# Building a binder against an ACT domain, edit by edit

The surface covered here has two parts. One is a target helix that shows a mostly greasy face with lysines near one end. The other is the edge of a neighboring strand, where backbone groups are open to hydrogen bonds. The target is a bacterial ACT domain-containing protein; ACT domains are small regulatory modules, many of which sense amino acids. The binder is an 83-residue minibinder made of helices. No laboratory measurements stand behind what follows: the structures and the scores, which rank predicted binding, are all computed.

Target sequence: MKQITIIHQDRPGLLSDISELLGAVGVNIESIEAESVDTTAVITLIVDKYDEALRALTVSPFNAISEDAMVVRVPDKPGELALLMKRFKDANISLRSLVILKHDAGHAFVALSTHNNLESQNLVRDILVG

Starting binder sequence: SISEDELFDELVSIFFKNYPDASEDEKEKILESLKEFAEKYIESGDMSEAANFLSNNFRDLEGLDFTDFLFDLFELLEKIEAS

In silico complex, binder last:
Amino acid sequence: MKQITIIHQDRPGLLSDISELLGAVGVNIESIEAESVDTTAVITLIVDKYDEALRALTVSPFNAISEDAMVVRVPDKPGELALLMKRFKDANISLRSLVILKHDAGHAFVALSTHNNLESQNLVRDILVG
Amino acid sequence: SISEDELFDELVSIFFKNYPDASEDEKEKILESLKEFAEKYIESGDMSEAANFLSNNFRDLEGLDFTDFLFDLFELLEKIEAS
């Protein structure tokens, strides 16, 4: 089953609000896991209606990441993004996209996609958060 | 510090280093996007918003070595922040 990842500032009622949003469009949550990393919630969803869930979340304040992308957490220091690019460059893996999602506690959450996400996940396993 | 025009010139250099086969029809649009990036970065200093802008404009562009471009870009921006 396809997975949706949500990266959001952690707060009381966050999971309840996500559940209400999806329930309002007739989407059932099959599985929901939440992990806190510093002040950021990393939420992993499996739902019965994946495309409908993504569409609903895309027009909402939540940063919803499809299964086609991976999320890494990197130090928010000079040169760290260049070092991340160097990993992919040295491994001869072409990025399709890079999106900087959020900064928290001296780190940045970055969504990445490539043409081979499994190979790419292995390359960045040490910093992977979703 | 770097001026907007200086940043634009550097961006043009690193972009076409990594996209040598760009057609003349493409060049005008690319230059417009790079100028907009330079404006956004000089105005805000927000690498996240500026990088997201470039990724959205140049994702899946055939013939662009996107990873190599991003490497050169982040090295450039690091040097600017260090000066």

Two binder helices do the work. Helix 4 lays L70, F71 and F74 against the target's L81, A82, M85 and L98, with F66 near the target's L95 and R96. Helix 3 runs along the strand, where the side chains of the binder's N52 and S55 hydrogen-bond to the backbone of the target's I100 and L98. Between the helices, the binder's D60 forms a salt bridge with the target's R96. Each variant below is compared with the template, meaning the best design so far.

## 1. N56K

What happens when a neutral asparagine on helix 3 becomes a positively charged lysine? N56K scores level with the template, which stays as it is. Neither the old side chain nor the new one makes a steady contact with the target. The likely reason for the flat result is that this position has little to gain or lose at the interface.

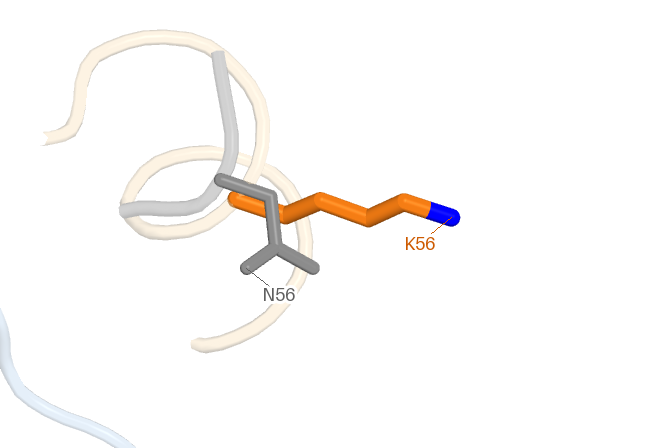
Binder edit N56K, with the old side chain in gray and the new one in orange; no target residue is close enough to be drawn. The close-ups each come from a single predicted structure, whose polar contacts are dashed; the text counts only contacts that most of the models share.

## 2. N52L

Can a greasy side chain replace one that hydrogen-bonds to the strand? N52L, on helix 3, comes out about even with the template, so N52 is kept. Asparagine's hydrogen bond to the backbone of the target's I100 disappears, while L52 packs against the target's V99. Nearby, the binder's M47 and A51 pick up contact with I100, and its S55 with the target's S97. The new nonpolar contact probably offsets the lost hydrogen bond.

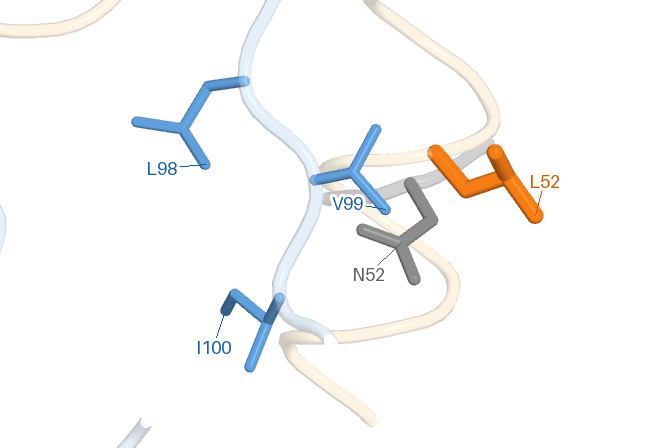
Binder edit N52L beside the target's L98, V99 and I100.

## 3. L70R

Does the middle of helix 4 accept a long, charged side chain? L70R scores far below the template and is dropped. In the template, L70 nestles against the target's M85 and L98, both nonpolar. The model gives no trustworthy placement for R70, so its new contacts can't be described. A plausible cause is that arginine's charge finds little to pair with beside those two residues.

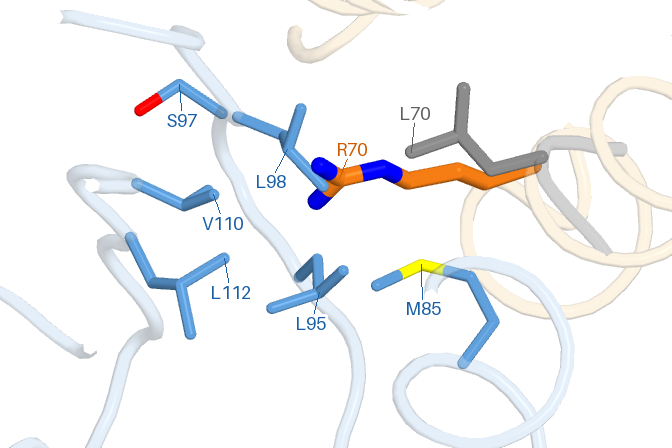
Binder edit L70R, laid onto the earlier design's pose, with the target's M85, L95, S97, L98, V110 and L112.

## 4. S55V

What if a small polar residue facing the strand turns nonpolar? S55V, on helix 3, falls below the template, and S55 stays. Serine's side chain hydrogen-bonds to the backbone of the target's L98; valine only rests against that residue. Elsewhere, the binder's F74 reaches the target's I100 and its E78 bonds to the backbone of G79, but F66 loses the target's R96. Valine cannot make serine's hydrogen bond, which likely explains the drop.

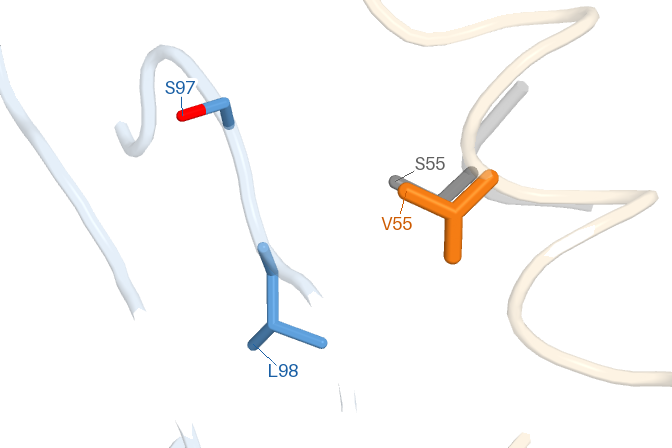
Binder edit S55V next to the target's S97 and L98.

## 5. F74G and E75T

How much does helix 4 depend on a large aromatic residue, when its neighbor changes too? The variant with F74G and E75T ranks below the template, which is retained. F74 packs against the target's L81, A82, M85 and L98, whereas G74 merely grazes the helix. At 75, glutamate and threonine alike only brush A82. The binder's M47 and T67 gain some contact with the target, but F66 loses L95 and R96. Glycine has no side chain to fill the space, a probable contributor, though the paired edits can't be separated.

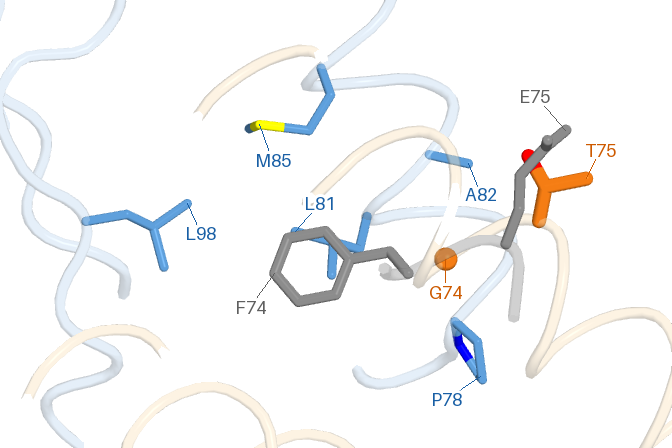
Binder edits F74G and E75T with the target's P78, L81, A82, M85 and L98.

## 6. N52M and F71W

Could larger side chains on both helices improve the fit? With N52M on helix 3 and F71W on helix 4, the score lands far below the template, and neither edit is carried forward. The template's N52 hydrogen-bonds to the backbone of the target's I100, and its F71 packs against the target's A82, M85 and K86. Neither new side chain has a reliable modelled position, so the contacts don't show what went wrong. Tryptophan may be too bulky for F71's place, but no variant here tests either edit alone.

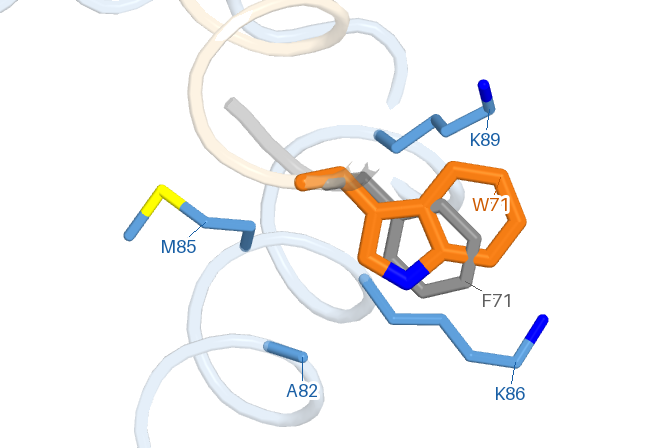
Binder edit F71W, from the variant that also carries N52M, with the target's A82, M85, K86 and K89.

## 7. F66M

Does the start of helix 4 need an aromatic ring? F66M scores above the template and becomes the new one, so M66 is carried forward. F66 touches the target's L95, R96 and S97, while M66 keeps only L95. Other binder residues shift: D68 forms a salt bridge with the target's K89, E78 bonds to the backbone of G79, and R59 moves close to R96, which carries the same charge. The gain may come from the D68 salt bridge rather than from M66 itself, but the contacts don't settle it.

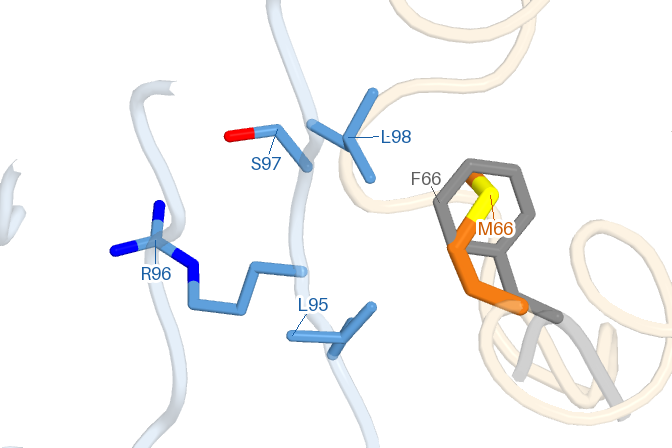
Binder edit F66M facing the target's L95, R96, S97 and L98.

## 8. S44T and E75Q

Can edits at positions with little or no target contact matter? The variant with S44T, on helix 2, and E75Q, on helix 4, rises above the template; both edits are kept. Position 44 has no steady contact before or after, and position 75 only skims the target's A82 either way. Around them, the binder's M47 now packs on the target's P78 and L81, and L77 on P78, while hydrogen bonds from R59 to S97 and from E78 to G79 drop out. The edited side chains' own contacts don't explain the gain, and it can't be assigned to one edit.

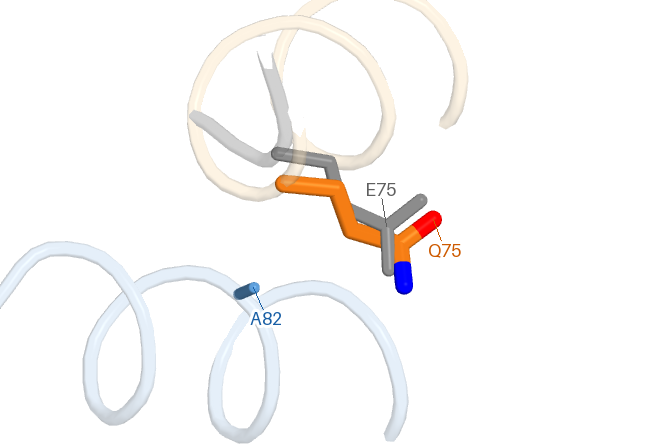
Binder edit E75Q, from the variant that also carries S44T, near the target's A82.

## 9. A51V

Is there room for a slightly larger residue where helix 3 passes the strand? A51V scores above the template, and V51 joins the design. A51 hardly meets the target's I100, while V51 packs against it. Valine's extra nonpolar bulk probably accounts for the gain.

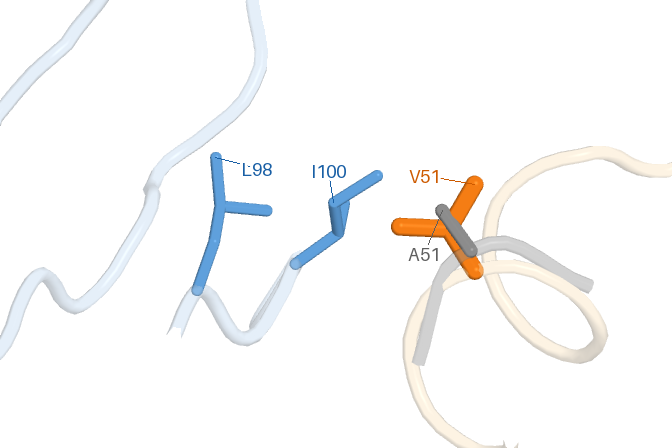
Binder edit A51V beside the target's L98 and I100.

## 10. L77K

What does a charge do near the end of helix 4? L77K slips below the template, so L77 remains. L77 sits against the target's P78, and K77 has no steady contact at all. The binder's M47 also loses P78 and L81, and its E81 loses P78. Lysine's charge is likely a poor match for nonpolar proline.

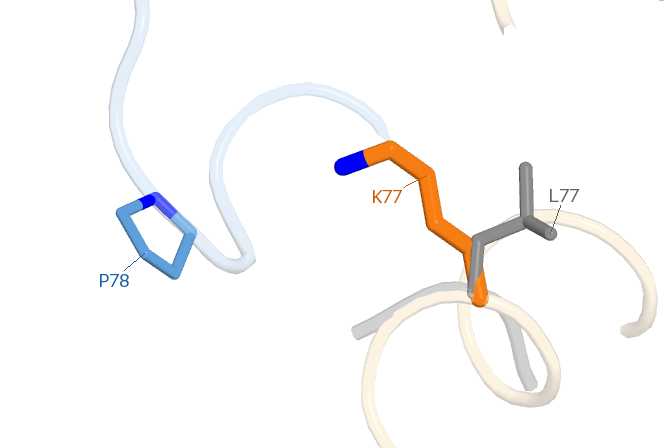
Binder edit L77K near the target's P78.

## 11. R59E

Would reversing a charge help beside the target's R96? R59E, at the end of helix 3, ties with the template, and R59 stays. R59 lies near the like-charged R96 while hydrogen-bonding to and packing on the target's S97. E59 keeps only the packing on S97. Easing the repulsion may roughly cancel the lost hydrogen bond.

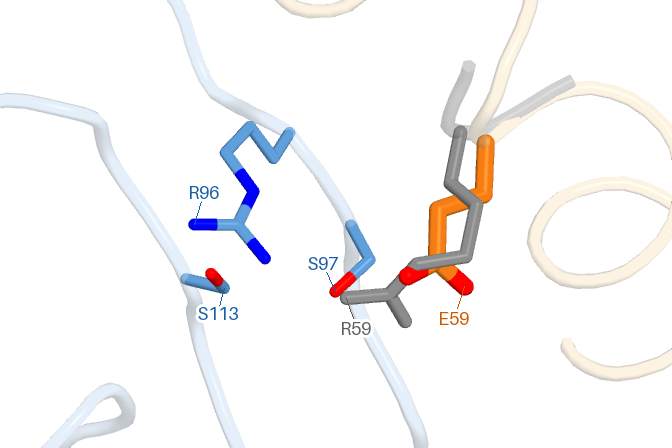
Binder edit R59E with the target's R96, S97 and S113.

## 12. R59Q

And if the charge is simply removed? R59Q also scores about the same as the template, which doesn't change. Q59 just grazes the target's R96 and S97, without arginine's hydrogen bond. As with glutamate, less repulsion may make up for weaker contact.

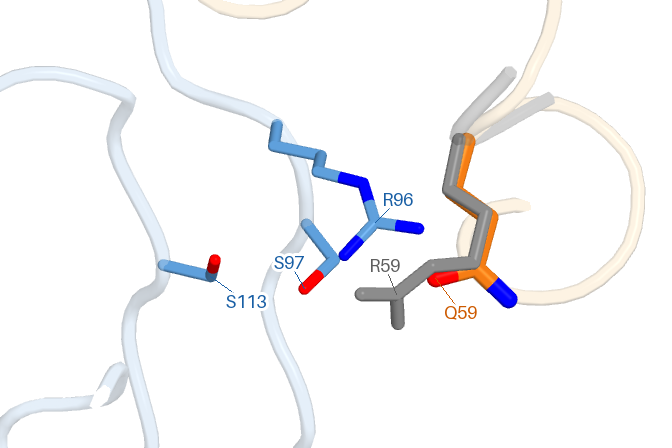
Binder edit R59Q with the target's R96, S97 and S113.

## 13. T67I

Can a nonpolar residue take over from threonine on helix 4? T67I drops below the template, and T67 is kept. Both side chains pack on the target's F88 and K89, but only threonine hydrogen-bonds to the backbone of I93 and L95. The binder's M66, F71 and F74 each lose a target contact as well. Isoleucine can't form those hydrogen bonds, the likeliest reason for the fall.

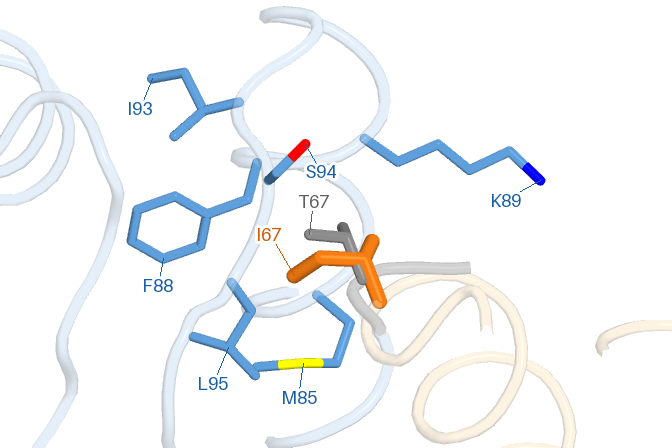
Binder edit T67I among the target's M85, F88, K89, I93, S94 and L95.

## 14. L77F

If lysine is a poor fit at 77, how does a larger nonpolar residue fare? L77F matches the template closely, and L77 holds its place. F77 still packs on the target's P78, though the binder's M47 loses L81 and its E78 loses P78. Keeping a nonpolar side chain against proline seems to be enough here.

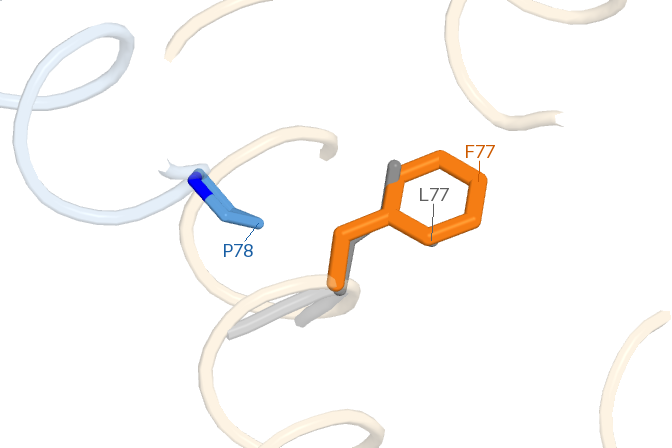
Binder edit L77F against the target's P78.

## 15. R59K

Does it matter which positive residue sits at 59? R59K is on a par with the template, which stands. K59 only skims the target's R96 and S97, and arginine's hydrogen bond to S97 is gone. Since glutamate, glutamine and lysine all score alike here, that bond probably adds little to predicted binding.

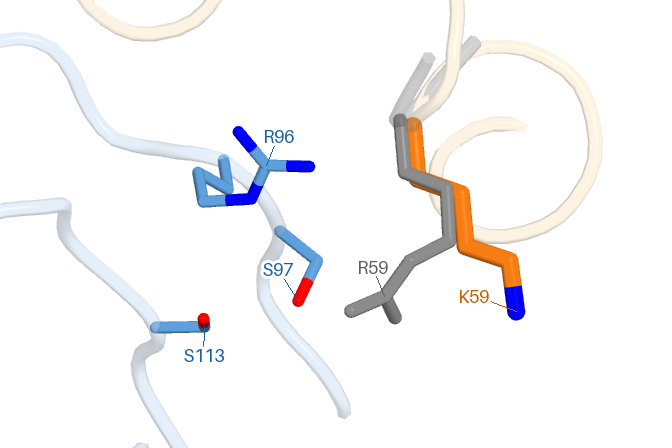
Binder edit R59K with the target's R96, S97 and S113.

## 16. E78S

What is lost when a charged residue late in helix 4 shrinks? E78S scores much like the template, so E78 stays. E78 packs on the target's P78 and G79; S78 keeps only P78. The contact with G79 apparently carries little weight.

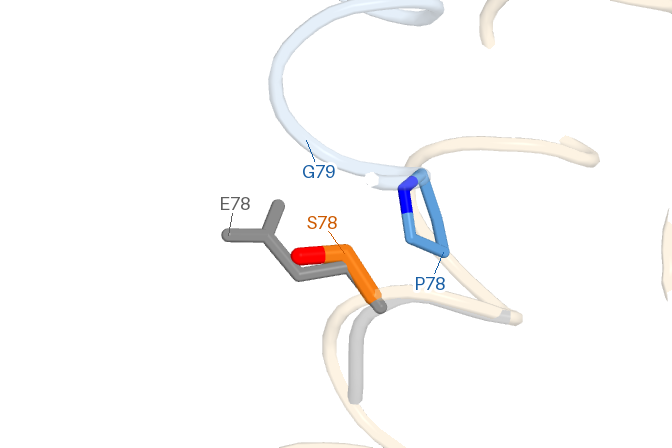
Binder edit E78S by the target's P78 and G79.

## The best design

The overall best is the variant from trial 9. It carries S44T, A51V, F66M and E75Q, and it scores far above the starting design in predicted binding.

Final binder sequence: SISEDELFDELVSIFFKNYPDASEDEKEKILESLKEFAEKYIETGDMSEAVNFLSNNFRDLEGLDMTDFLFDLFQLLEKIEAS

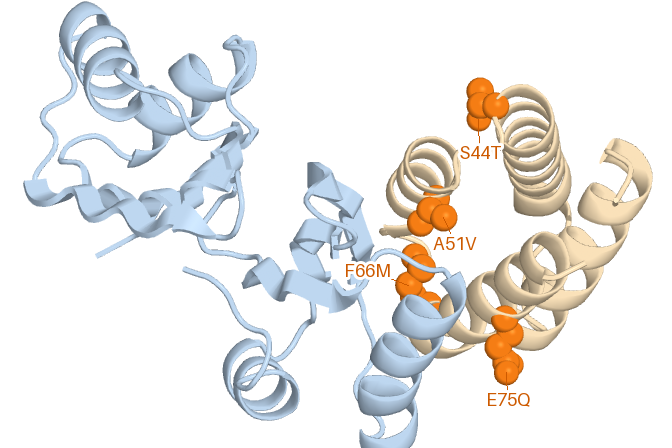
The whole final complex, with the target in pale blue, the binder in pale orange and the side chains that differ from the start as orange spheres.

## What this target wants from a binder

The predictions favor a greasy stripe on helix 4, facing the target's L81, A82, M85 and L98. Leucine suits position 70, where arginine fares very badly. Phenylalanine at 71 and 74 looks valuable too, though its replacements were only tried alongside other edits. At 77, a nonpolar residue, leucine or phenylalanine, suits the target's P78 better than lysine does. At 66, methionine is favored over phenylalanine.

Along the strand, small polar side chains that reach the backbone are favored: serine at 55 and threonine at 67 both outscore nonpolar replacements. That isn't a rule for every position, since leucine at 52 does as well as asparagine. Valine at 51 is favored over alanine, beside the target's I100.

Positions 56, 59 and 78 tolerate the changes tried. The shared gain from S44T and E75Q remains unexplained, and the D60 salt bridge with the target's R96 was never tested by an edit. Above all, the predictions advise against placing charge on the greasy stripe or giving up side chains that hydrogen-bond to the strand without a contact to replace them.